# Shaping a minibinder against diguanylate cyclase

The target, diguanylate cyclase: MNSNLTSAELAVISEIEATSSLLRLVTRLTGLRFAAIAKVTDSSWTACAVYDEINFGLEPGHELKLEATLCNELRQHRQPIVINELATDAVYAEHPVPKLYGFQSYFSLPIVFPNGDFFGTLCGLDTLPAQLDDHDTLDTLKVFCTLIASTLYAHYQLQEIQEVTA

The starting binder, 76 residues long: MKREELEKQEKFEEEQLEEYEEDFELFEEIMKRSGNKIDEEIFEEMEDIFRFAIKRNLRVIEAIEEILEEMEEEEN

In silico complex, binder last:
Amino acid sequence: MNSNLTSAELAVISEIEATSSLLRLVTRLTGLRFAAIAKVTDSSWTACAVYDEINFGLEPGHELKLEATLCNELRQHRQPIVINELATDAVYAEHPVPKLYGFQSYFSLPIVFPNGDFFGTLCGLDTLPAQLDDHDTLDTLKVFCTLIASTLYAHYQLQEIQEVTA
Amino acid sequence: MKREELEKQEKFEEEQLEEYEEDFELFEEIMKRSGNKIDEEIFEEMEDIFRFAIKRNLRVIEAIEEILEEMEEEEN
């Protein structure tokens, strides 16, 4: 059992995905064939929602070791990671994580609550190169991250309020 | 939870509604200048995402207003 991802968090994120097809939109906007929302803590990376056209094999609730993901770095610096083509990427070409999963293109963006607390990432990847560093695409993906974060945050606020009045 | 804390939280939620409007306007601008990147179907689904987020935020505001109303009744 993944103790860091609550049933409520999974339900809210699943409702967002079911209502809006957000991850499908991500794949259409980026051209990538895999996208996911993940909760990321100091010890774990846990899939919350997945849209997978390449049989990557990840399903909601599955956990990866944080060290086996690029999100390990992102949790610390909170800056986007964008890789158009791994083979020519100045920073990541020799990094062990992309080799472990076999991707050539990748992005991850931080999902940060309105109060500044870090929740996790919106990420996507493909075994083919892509052009991900377009400003309009990144701005749109950042809006998606804000919407995910704000919806989750509103859920926590509503629960807190309801507990006070119960 | 004190009245002042709830009123501050309500103001925060109202500011979040303004941010949703700003984000949607940004998306509309991206749609206009992107040519064929964002088609009508994508735009419609983005509208649905914004409506969903706004509805959740409004539920928080309604819950706060109910508590504030109960506090006034108890004070009187």

Two binder helices lie across a mostly helical site. Target L22, L25, V143, F144 and L147 form its hydrophobic middle, with charged E15, R24 and D136 around it and P114 in a neighbouring loop. Every structure and binding effect here is computed, not measured.

Swaps are always in the binder, and each mutant builds on the running best, initially the starting design.

## 1. Positions 16 and 46

Q16 touches target P114, and M46 lies against target L25 and F144. What follows from Q to F at position 16 and M to W at 46?

Predicted affinity is lower, and no reliable binding arrangement emerges. Tryptophan may crowd the hydrophobic middle, though either swap could be responsible.

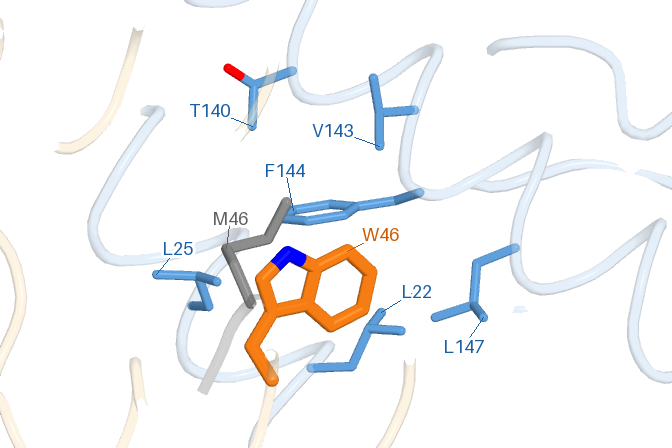
M to W at 46 near target L25 and F144, with the old side chain gray, the new orange and target residues blue. Here and below, any dashes link polar atoms that lie close in one sampled model; the discussion ignores those that don't recur across predictions.

## 2. Positions 20, 45 and 64

Y20 contacts target L147 and S150, E45 salt-bridges target R24, and I64 meets target I161. How do Y to L at position 20, E to I at 45 and I to V at 64 fare?

They are predicted to be tolerated, leaving the running best unchanged. I45 trades the bridge for packing against target S21 and L25, while L20 and V64 only graze their partners. A new hydrogen bond from binder N57 to target S150 may compensate.

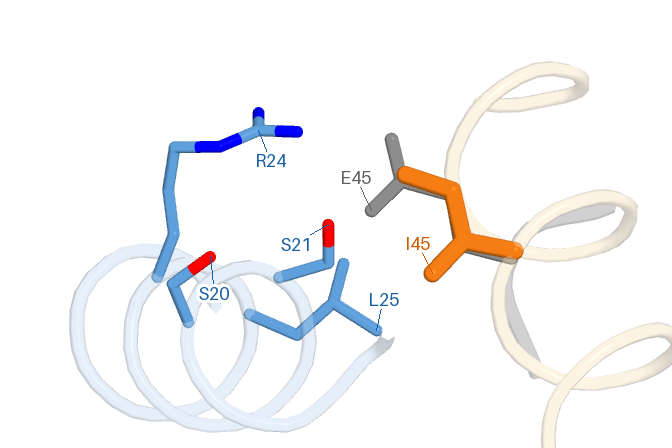
E to I at 45, with target S21, R24 and L25.

## 3. Positions 13 and 67

E13 brushes target Q157, and I67 rests on target T165. What about E to Q at position 13 and I to Q at 67?

The predicted effect is positive, and both swaps are kept. Q13 hydrogen-bonds to target Q157, a plausible contributor, while Q67 only skims target I161.

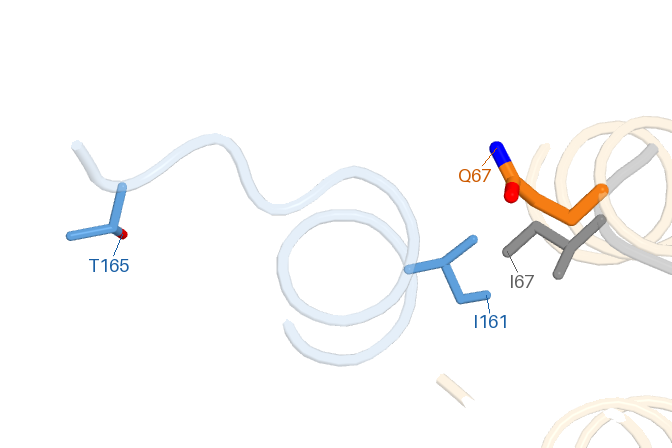
I to Q at 67, with target I161 and T165.

## 4. Positions 12 and 20

F12 covers target P114 and Y153, and Y20 covers target L147 and S150. What happens with F to L at position 12 and Y to N at 20?

A large predicted gain makes this the running best. L12 fits against target P114 and N115, N20 hydrogen-bonds to target S150, and binder Q9 bonds to target Y153. Together, the smaller side chains may let the first helix settle better.

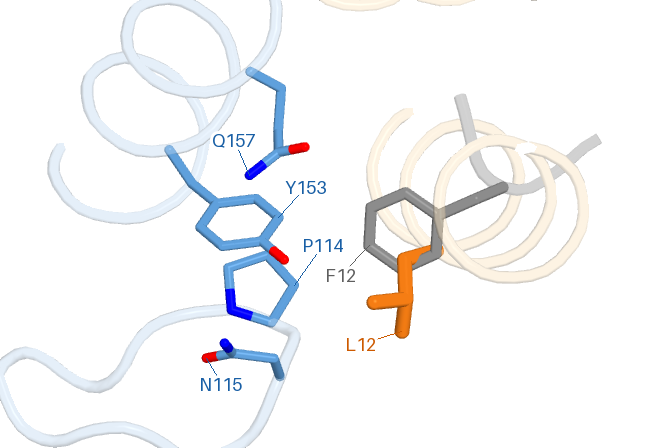
F to L at 12, with target P114, N115 and Y153.

## 5. Positions 33, 56 and 60

R33 salt-bridges target D136, R56 hydrogen-bonds to target H155, and V60 touches target A154 and L158. What comes of R to F at position 33, R to A at 56 and V to F at 60?

The mutant is expected to be a far weaker binder and cannot be placed reliably. Lost polar anchors and crowding at 60 are both possible causes.

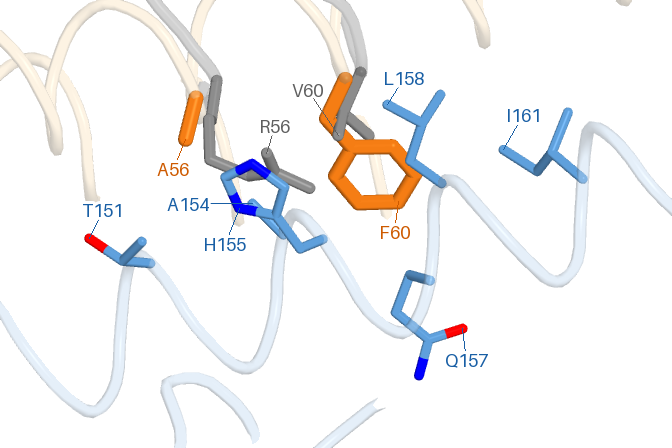
V to F at 60 and R to A at 56, with target A154, H155 and L158.

## 6. Positions 12 and 23

L12 meets target P114 and N115, and D23 meets target V143. Do L to I at position 12 and D to A at 23 matter?

They are predicted to be damaging. I12 exchanges target N115 for Y153, A23 keeps its partner, and binder F27 leaves target L25. The helix may shift unfavorably.

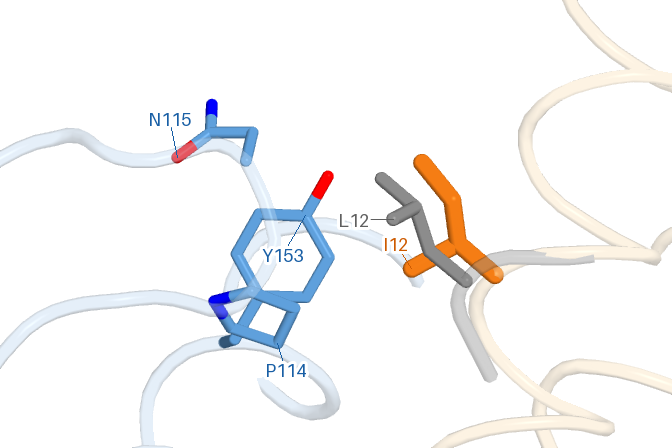
L to I at 12, with target P114, N115 and Y153.

## 7. Positions 27, 44 and 50

F27 lies on target L25 and T140, F50 lies on target V143 and L147, and E44 has no consistent partner. How about F to H at position 27, E to G at 44 and F to Y at 50?

The predicted loss is large, with no dependable complex. Polar groups probably suit these hydrophobic patches poorly, and glycine may loosen the helix.

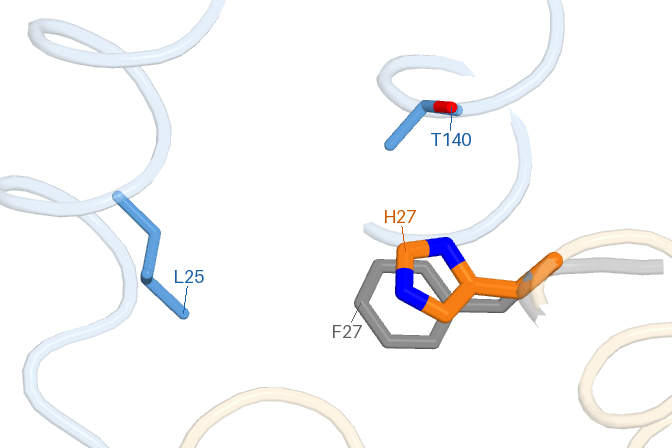
F to H at 27, with target L25 and T140.

## 8. Positions 13, 38 and 53

Q13 now only grazes target Q157 and its neighbours, loop residue I38 contacts target L25, and A53 skims target L147 and T151. What do Q to K at position 13, I to G at 38 and A to P at 53 bring?

Predicted affinity is much lower, and the binder's placement is uncertain. Proline may disrupt the second helix, while glycine removes a hydrophobic side chain.

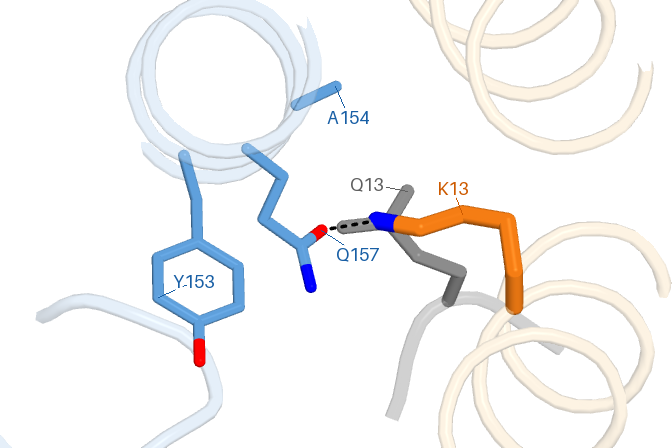
Q to K at 13, with target Y153, A154 and Q157.

## 9. Positions 9, 59 and 60

Q9 hydrogen-bonds to target Y153, while R59 and V60 touch target L158. What follows from Q to I at position 9, R to S at 59 and V to I at 60?

The predicted effect is strongly negative. I9 lies against target Q157 and I161, S59 disengages, and I60 keeps valine's partners. Losing the hydrogen bond may contribute, though no swap is isolated.

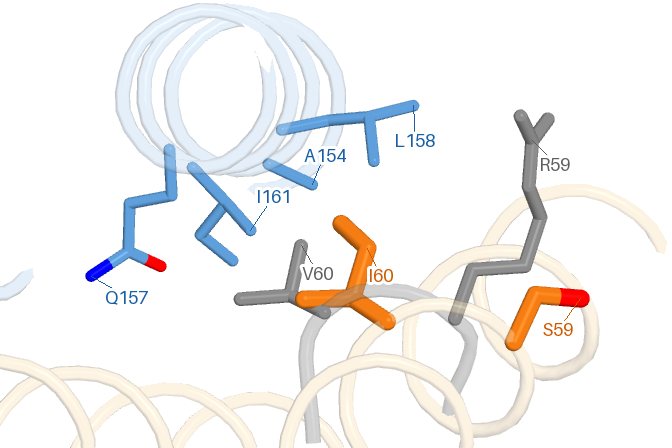
V to I at 60 and R to S at 59, with target A154 and L158.

## 10. Positions 12, 23 and 37

L12 sits against target P114 and N115, D23 touches target V143, and K37's backbone bonds to target R28. How do L to Q at position 12, D to V at 23 and K to H at 37 fare?

They bring a large predicted loss. V23 adds target T146, but Q12 leaves the target loop, H37 disengages, and binder Q9 loses its hydrogen bond. That loop may prefer a nonpolar partner.

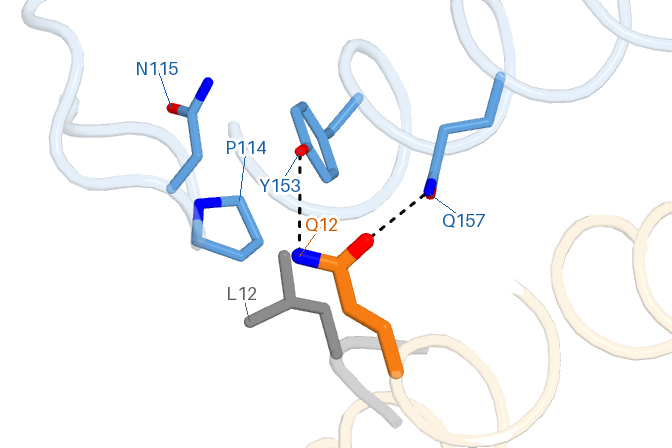
L to Q at 12, with target P114, N115 and Y153.

## 11. Positions 12 and 45

With L12 on that loop and E45 bridging to target R24, what about L to M at position 12 and E to G at 45?

Predicted affinity is essentially unchanged, so the running best stays. M12 contacts target P114 and Y153, plausibly standing in for leucine. G45 cannot form the salt bridge, again suggesting it is dispensable.

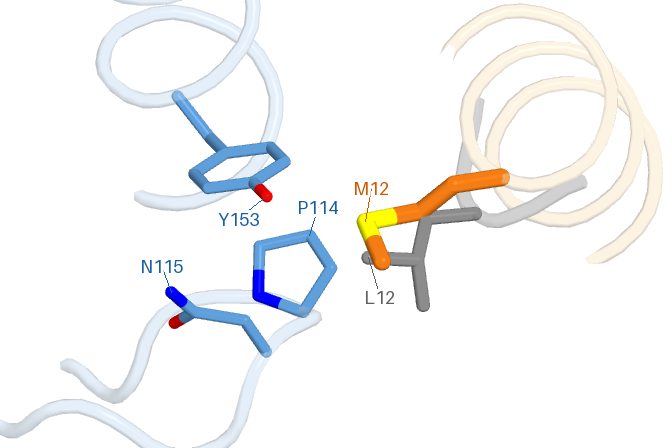
L to M at 12, with target P114, N115 and Y153.

## 12. Positions 26 and 53

L26 lightly brushes target D139 and V143, as A53 does target L147 and T151. What happens with L to I at position 26 and A to P at 53?

The pair is predicted to be severely damaging, and no trustworthy complex emerges. Proline, which cannot donate a helical hydrogen bond, is again the likely cause, though never tested alone.

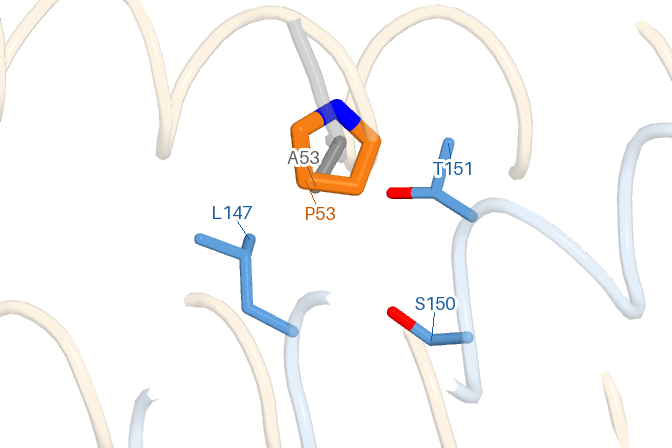
A to P at 53, with target L147, S150 and T151.

## 13. Positions 27 and 31

F27 covers target L25 and T140, while M31 skims target L29 and T140. What do F to K at position 27 and M to E at 31 do?

This mutant is expected to be a much weaker binder. Neither new residue holds a lasting contact, probably because charges match this largely nonpolar patch badly.

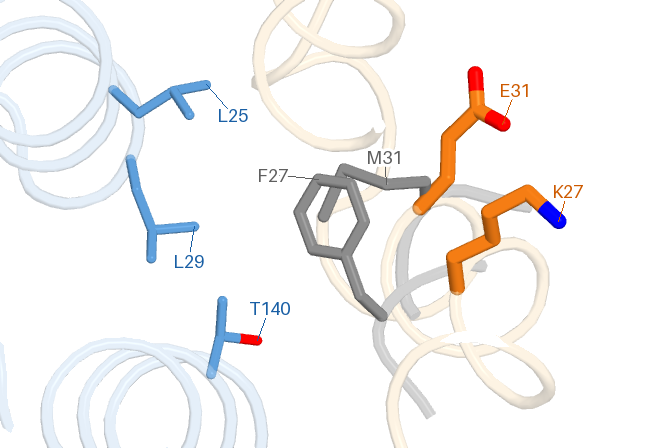
F to K at 27 and M to E at 31, with target L25, L29 and T140.

## 14. Positions 19, 42 and 49

E19 touches target T146, I42 target L25, and I49 target S20 and L147. How about E to R at position 19 and I to V at both 42 and 49?

The swaps are predicted to be advantageous and are carried forward. Both valines retain those partners, R19 hydrogen-bonds to target T146, and binder R56 salt-bridges target E15. These polar links may explain the gain.

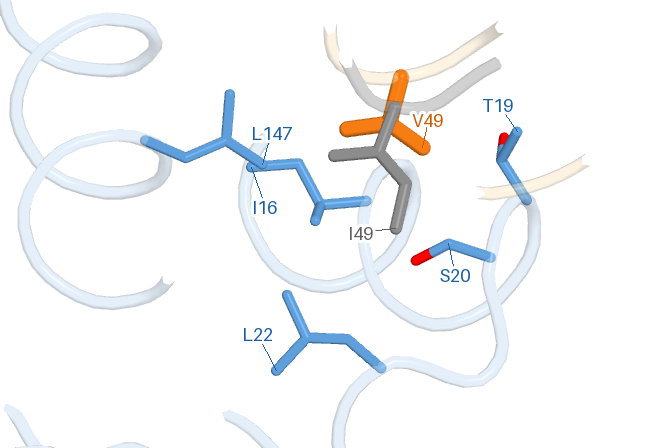
I to V at 49, with target S20 and L147.

## 15. Positions 49, 59 and 64

V49 meets target S20 and L147, R59 target L158, and I64 target I161. What comes of V to A at position 49, R to A at 59 and I to A at 64?

Predicted affinity is higher, and all three join the running best. A59 keeps its partner, while A49 and A64 make only glancing contact. Binder M1 and L6 now reach target I161, so less bulk may allow a closer fit.

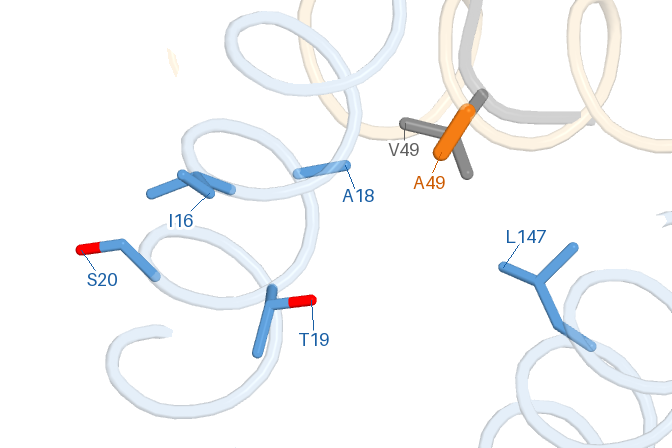
V to A at 49, with target A18, S20 and L147.

## 16. Positions 23, 42 and 46

D23 contacts target V143, V42 target L25, and M46 target L22 and F144. What follows from D to T at position 23, V to Y at 42 and M to L at 46?

The predicted loss is large. T23 adds target T146 and Y42 hydrogen-bonds to target R24, but L46 misses target L22 and binder R19 loses target T146. The added contacts may come at the expense of overall fit.

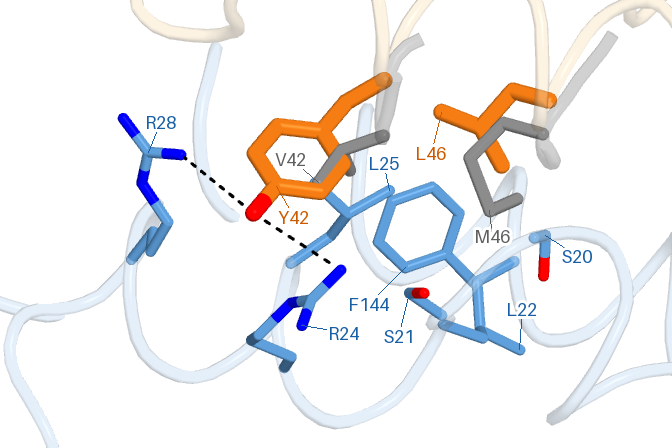
M to L at 46 and V to Y at 42, with target L22, R24, L25 and F144.

## What this target wants

The overall best is mutant 15, which also carries the swaps of mutants 3, 4 and 14 and is expected to bind far more strongly than the start.

Its sequence: MKREELEKQEKLQEEQLERNEEDFELFEEIMKRSGNKIDEEVFEEMEDAFRFAIKRNLAVIEAAEEQLEEMEEEEN

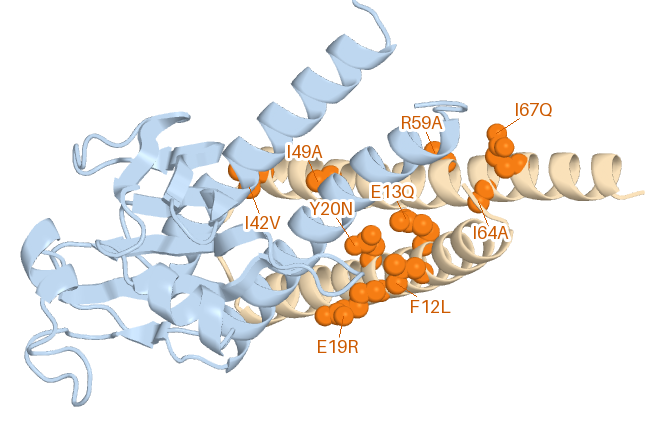
The final complex, with the target pale blue, the binder pale orange and side chains that differ from the start as orange spheres.

The predictions favor a hydrophobic centre, with binder F27, M46 and F50 against target L22, L25, V143, F144 and L147, plus leucine or methionine at 12 against target P114. Around it they favor polar partners: Q9 for target Y153 and Q157, R19 for target T146, N20 for target S150, and R33 and R56 for target D136 and E15. Small side chains suit binder positions 42, 49, 60 and 64.

They disfavor proline at 53, polar or charged replacements at 27, and extra bulk at 42, 46 or 60. Because the swaps always come in groups, each single-position preference remains an inference.